Tuning a minibinder against a MoaD/ThiS family protein

How does a small helical protein cover a surface that is partly oily and partly charged? The target here, a MoaD/ThiS family protein from the TACK group of archaea, presents exposed hydrophobic side chains beside both acidic and basic ones. A binder has to bury the former without stranding the latter away from water or a partner.

Target sequence: MPRVRFRFYLTAREVIGSKEVEVEPPGPTLGEALAALRERLGEKSRVVFDGDGSLKAHYTLIMDGEVIRLPRGLSREIPDGAVIDVLPPVGGG

Starting binder, 64 residues long: PEESLDASLERIDEMYRRASAEIKRRVVQAMAEKAAENGGKQLDAADLRKLFSRMEEVLDEEDQ

Modelled complex:
Amino acid sequence: MPRVRFRFYLTAREVIGSKEVEVEPPGPTLGEALAALRERLGEKSRVVFDGDGSLKAHYTLIMDGEVIRLPRGLSREIPDGAVIDVLPPVGGG
Amino acid sequence: PEESLDASLERIDEMYRRASAEIKRRVVQAMAEKAAENGGKQLDAADLRKLFSRMEEVLDEEDQ
Repeated sequence: MPRVRFRFYLTAREVIGSKEVEVEPPGPTLGEALAALRERLGEKSRVVFDGDGSLKAHYTLIMDGEVIRLPRGLSREIPDGAVIDVLPPVGGG
Repeated sequence: PEESLDASLERIDEMYRRASAEIKRRVVQAMAEKAAENGGKQLDAADLRKLFSRMEEVLDEEDQ
């Protein structure tokens, strides 16, 4: 299925320890790509995801210069080779 | 409309990585203030451009 590249910025980049993580989710949707990312991050997944596996509410995802609206965007199909920018949460975390 | 959100974010990230701990803290504070101002709503592109501009102002103080 699609190969999706998540790029991390600012405090997220520092904590994750990498600029980019590539995943190959089993299906075409953003939700599936995020689940694959969560699995790939292992112990560090709590930087990005809540305990229930959902993306922390204050993260911003950008693809093709546009903000992805959530939760509606979770069912959006992501093209092979997509690059998704991950802007970390702001404030009390 | 000049720079794409992606290009702005890359430039800001590069400045952030080189910044002192004090300046980094102030950048994070600017992000927190924007989130509070937004009432927990998802930021749109215009919100992000304003946030990026504020972050850049803080990062430019590094050279002072």

Every structure and outcome below is computed, and none is measured in an experiment. Each trial makes its changes in the parent, the best binder design so far, and is compared with it.

Trial 1. Tyrosine 16 to glutamate, with leucine 48 to valine. Predicted outcome: a large loss of affinity. In the parent, binder Tyr16 rests against target Leu10 and hydrogen bonds to target Glu14, while binder Leu48 meets target Ile62. The variant cannot be placed reliably. A new carboxylate may repel target Glu14, but the shorter valine could also matter.

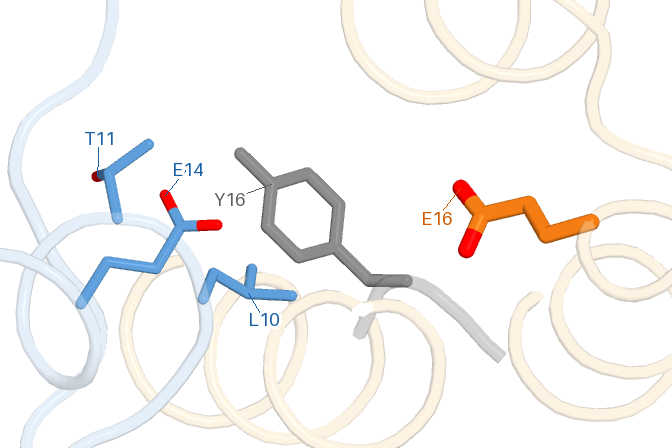
Tyrosine 16 to glutamate, overlaid on the parent's pose near target Leu10, Thr11 and Glu14, with the old side chain gray, the new one orange and target residues blue. Here and below, any dashes link polar atoms that lie close in one sampled model; a bond that most other predictions lack is treated as absent in the text.

Trial 2. With leucine 5 to tryptophan and alanine 32 to tryptophan, the interface is predicted to bind worse. Both binder positions go from grazing the target to real contact, Trp5 with target Ile62 and Gly65, and Trp32 with target Val90 and Gly91. However, binder Glu10 and Tyr16 lose hydrogen bonds, suggesting that the bulky rings disturb the fit elsewhere.

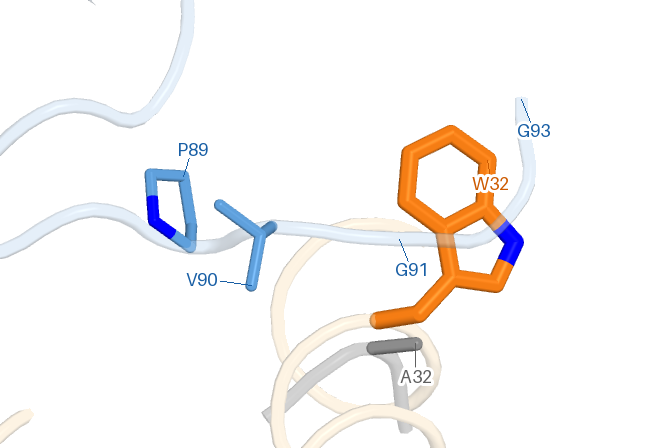
Alanine 32 to tryptophan beside target Pro89, Val90 and Gly91.

Trial 3. Computed against the parent, leucine 43 to phenylalanine plus methionine 55 to leucine is about flat for binding. Binder Phe43 reaches target Val90 from the loop, while binder Leu55 nearly lets go of target Leu10. Gain and loss may cancel, and the parent stays.

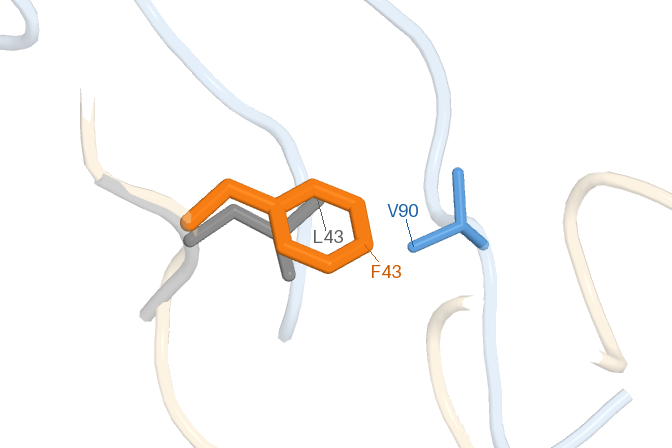
Leucine 43 to phenylalanine beside target Val90.

Trial 4. Introducing aspartate 6 to asparagine and methionine 55 to tryptophan is expected to lower binding. Binder Asn6 replaces a like-charge pairing with target Asp85 by a hydrogen bond, and binder Trp55 spreads across target Leu10, Leu87 and Val90. Both look helpful, so the contacts do not explain the loss.

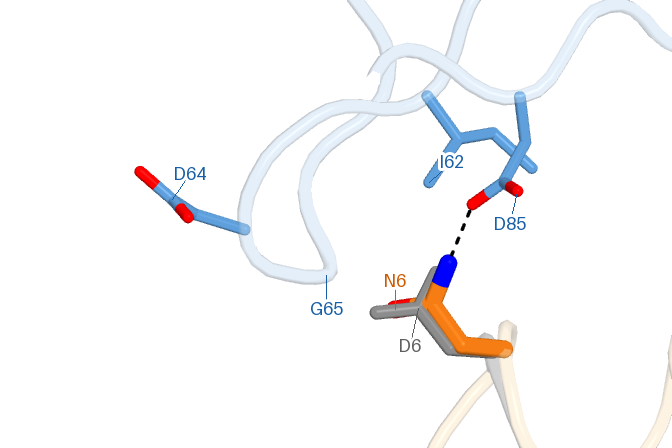
Aspartate 6 to asparagine near target Ile62, Asp64 and Asp85.

Trial 5. The prediction for glutamine 42 to tyrosine with aspartate 44 to methionine places it far below the parent. Binder Gln42 normally hydrogen bonds to the backbone of target Ile68 and Leu70, whereas binder Asp44 only brushes target Val67. No dependable complex emerges. Losing the amide that fastens the loop is a plausible cause, though neither change is tested alone.

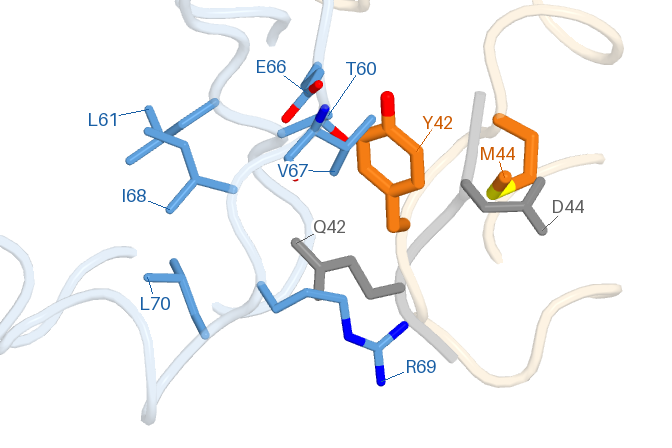
Glutamine 42 to tyrosine and aspartate 44 to methionine, overlaid on the parent's pose near target Val67, Ile68, Arg69 and Leu70.

Trial 6. Aspartate 13 to leucine. Predicted outcome: a steep drop in affinity. From helix 1, binder Asp13 forms salt bridges with target Arg13 and Lys19, hydrogen bonds to the backbone of target Leu10 and leans on target Tyr9. Leucine has a similar shape but none of that polar chemistry, which probably explains why its binding mode is uncertain.

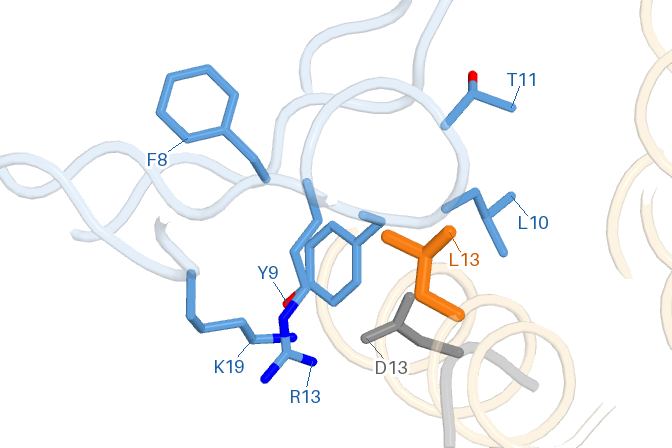
Aspartate 13 to leucine, overlaid on the parent's pose near target Tyr9, Leu10, Arg13 and Lys19.

Trial 7. For the arginine 17 to methionine variant, the modelled interface binds better. Binder Arg17, on helix 1, holds a positive charge close to target Arg13. Methionine keeps that contact without the charge and also lies against target Leu10 and Glu14. Less repulsion and broader packing likely both help. This variant becomes the parent.

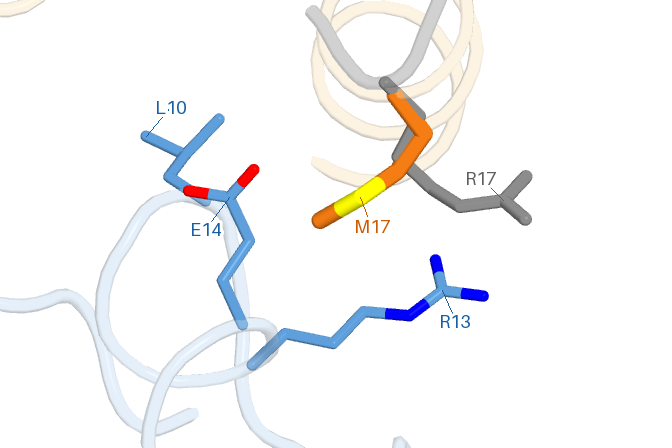
Arginine 17 to methionine beside target Leu10, Arg13 and Glu14.

Trial 8. Compared with the new parent, leucine 5 to glutamine computes as negative for binding. Binder Leu5 sits against target Gly65, while glutamine finds no lasting contact. The polar amide may prefer water to this edge of the site.

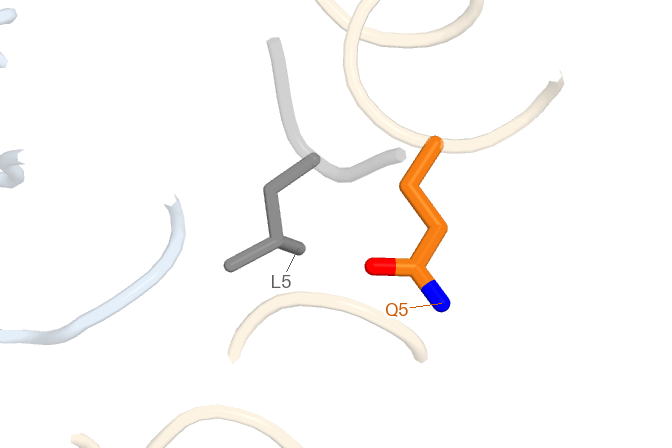
Leucine 5 to glutamine, with the parent overlaid on the variant's pose and no target residue near enough to draw.

Trial 9. Introducing leucine 5 to glutamine together with aspartate 13 to methionine is predicted to lower binding sharply. The variant has no trustworthy placement. Since the glutamine alone does less harm, the extra damage probably comes from giving up the salt bridges and hydrogen bond of binder Asp13.

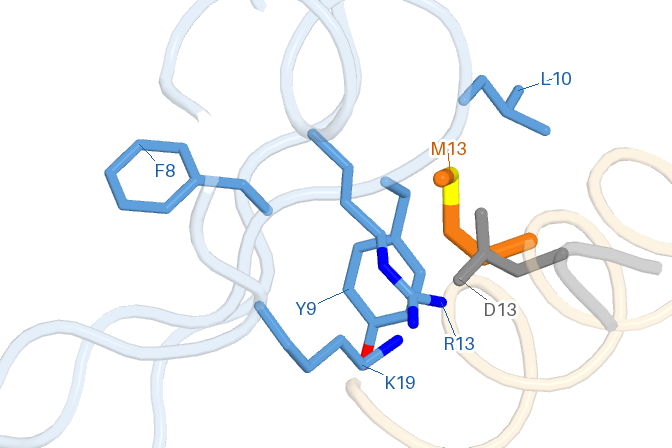
Aspartate 13 to methionine, overlaid on the parent's pose near target Tyr9, Arg13 and Lys19.

Trial 10. Modelling leucine 9 to lysine with glutamine 42 to methionine puts it far below the parent. Binder Leu9 ordinarily nestles against target Tyr9 and Asp85. Lysine brings a charge into that packing, and methionine cannot reproduce the hydrogen bonds of binder Gln42. Either could be responsible, and the complex is too uncertain to inspect.

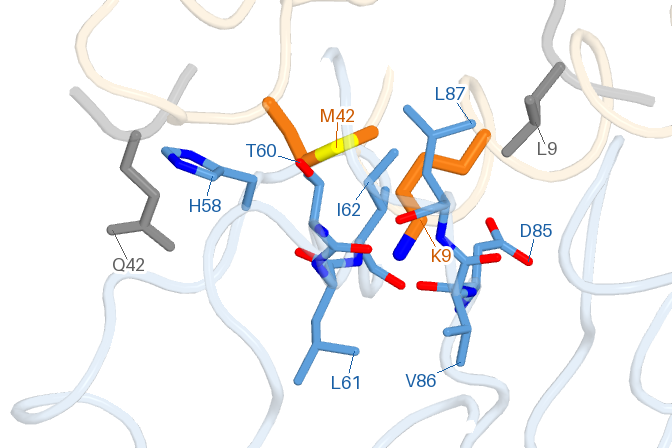
Leucine 9 to lysine and glutamine 42 to methionine, overlaid on the parent's pose near target Thr60, Ile62, Asp85 and Leu87.

Trial 11. Glutamate 10 to tryptophan, with aspartate 13 to isoleucine. Predicted outcome: much weaker affinity. Binder Glu10 pairs with target Arg7 and Lys19 in the parent, so together the changes remove both acids that bridge to the target's basic patch. That may be why no convincing arrangement appears.

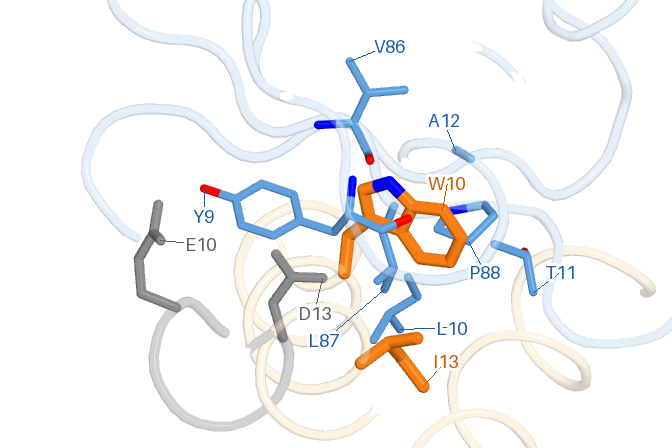
Glutamate 10 to tryptophan and aspartate 13 to isoleucine, overlaid on the parent's pose near target Tyr9, Leu10 and Leu87.

Trial 12. With aspartate 6 to serine and leucine 43 to tyrosine, the interface is predicted to bind better. Binder Ser6 hydrogen bonds to target Asp85, where two acids previously faced each other. Binder position 43 trades contact with target Val90 for a hydrogen bond from its own backbone to target Arg69, which binder Gln42 now bonds to as well. The credit cannot be divided, and both changes carry forward.

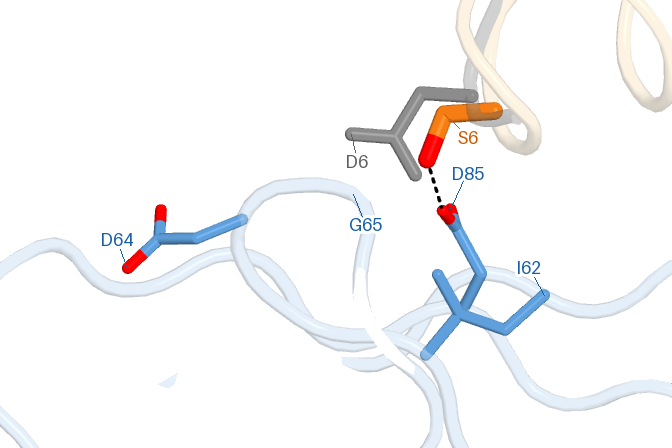
Aspartate 6 to serine near target Ile62, Asp64 and Asp85.

Trial 13. Computed against this parent, leucine 9 to tyrosine is strongly negative for binding. The new ring keeps leucine's contact with target Tyr9 and adds target Leu10 and Leu87. Those contacts do not account for the drop, although crowding or a buried hydroxyl might.

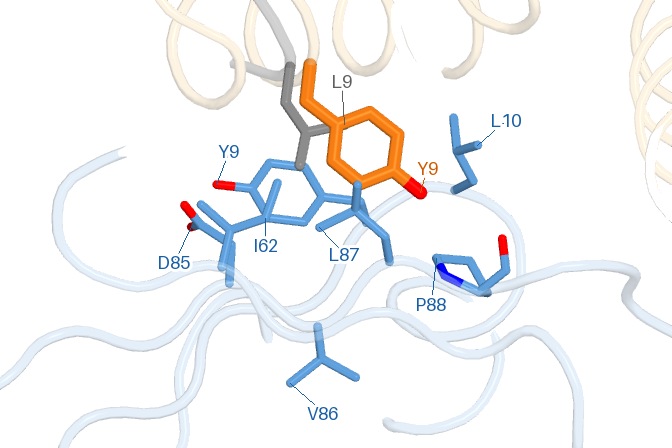
Leucine 9 to tyrosine among target Tyr9, Leu10 and Leu87.

Trial 14. Introducing alanine 35 to lysine and glutamate 61 to leucine is expected to raise binding. On helix 2, binder Ala35 has no stable contact in the parent, but the longer lysine reaches target His58 and Val90. Binder position 61 has no consistent partner before or after. Lysine is the more obvious contributor, though an indirect effect of the leucine remains possible. Both join the parent.

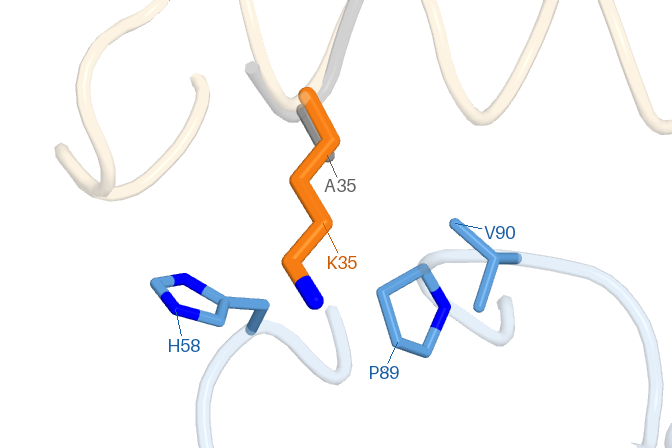
Alanine 35 to lysine beside target His58, Pro89 and Val90.

Trial 15. The prediction for aspartate 13 to serine places it far below the parent. Serine preserves the hydrogen bond to the backbone of target Leu10 but loses the salt bridges to target Arg13 and Lys19. Binder Glu10 and Glu14 pick up those partners without rescuing the design, which suggests that the charge is needed at this exact spot.

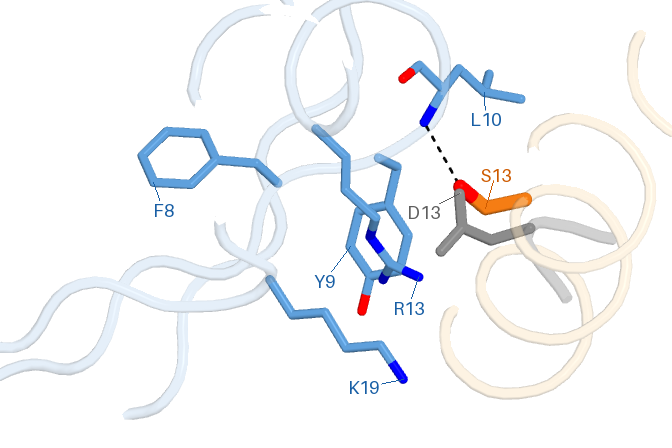
Aspartate 13 to serine near target Leu10, Arg13 and Lys19.

Trial 16. Aspartate 13 to methionine, with methionine 17 to tryptophan. Predicted outcome: a large loss of affinity. Binder Met13 touches target Tyr9 and Leu10 but makes none of aspartate's polar bonds. Binder Trp17 retains only target Arg13, and binder Glu10 loses its hold on target Tyr9 and Lys19. Hydrophobic bulk seems a poor substitute for the charged network.

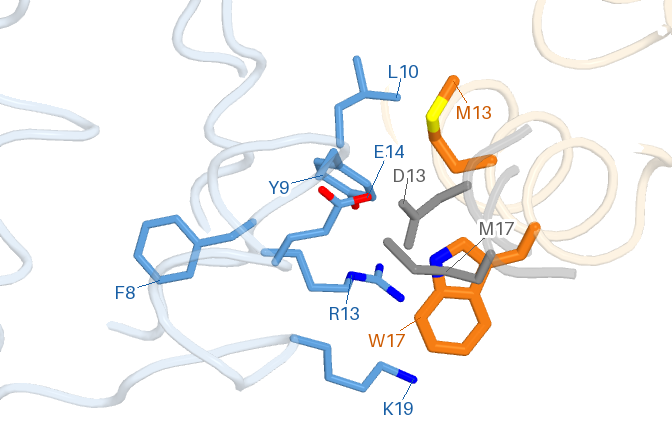
Aspartate 13 to methionine and methionine 17 to tryptophan near target Tyr9, Leu10, Arg13 and Lys19.

Trial 17. For the variant with leucine 5 to tyrosine and leucine 9 to alanine, the modelled interface binds far worse. In the parent, binder Leu5 covers target Ile62, and binder Leu9 fits against target Tyr9 and Leu87. Alanine may leave a gap and tyrosine may crowd its neighbors, but there is no reliable structure to check either idea.

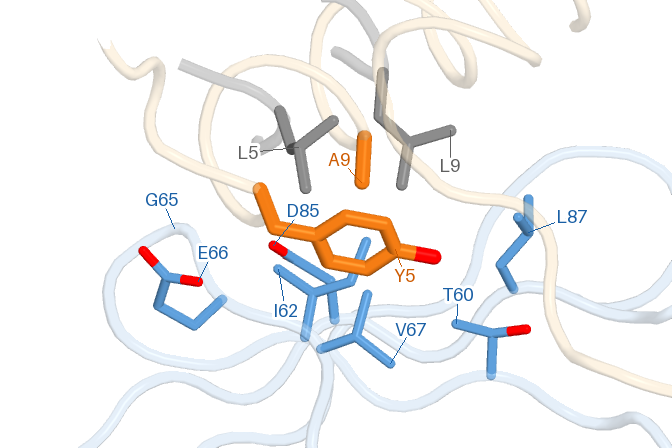
Leucine 9 to alanine and leucine 5 to tyrosine, overlaid on the parent's pose near target Ile62, Gly65 and Leu87.

The best design overall comes from trial 14 and differs from the start by Ser6, Met17, Lys35, Tyr43 and Leu61. It is predicted to bind far better than the starting binder, with a confidently modelled interface.

Final sequence: PEESLSASLERIDEMYMRASAEIKRRVVQAMAEKKAENGGKQYDAADLRKLFSRMEEVLDLEDQ

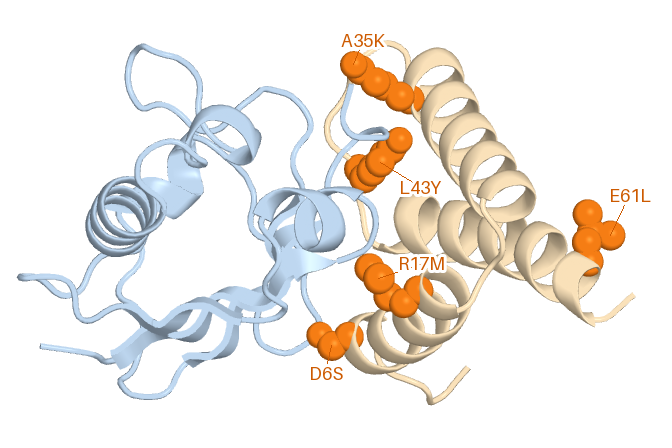
The final complex, with the target pale blue, the binder pale orange and side chains that differ from the start as orange spheres.

So what does this target want? The predictions most clearly favor aspartate at binder position 13, facing target Arg13 and Lys19, with binder Glu10 alongside to engage target Arg7 and Lys19. Around those acids they favor medium-sized hydrophobic side chains on helix 1: Leu5, Leu9 and Met17. Binder Tyr16, Met31, Leu48, Phe52 and Met55 cover the surface around target Leu10, Ile62, Leu87 and Val90, and binder Lys24 pairs with target Glu14, though none of these is tested alone.

On the evidence of paired changes, the predictions also favor keeping binder Gln42 for its hydrogen bonds to the target backbone, with a small neutral hydrogen bonder at position 6, lysine's reach at 35 and tyrosine at 43. They argue against removing the charge of binder Asp13, setting a positive charge beside target Arg13, and putting large rings at binder positions 5 and 9, where extra contact need not mean better predicted binding.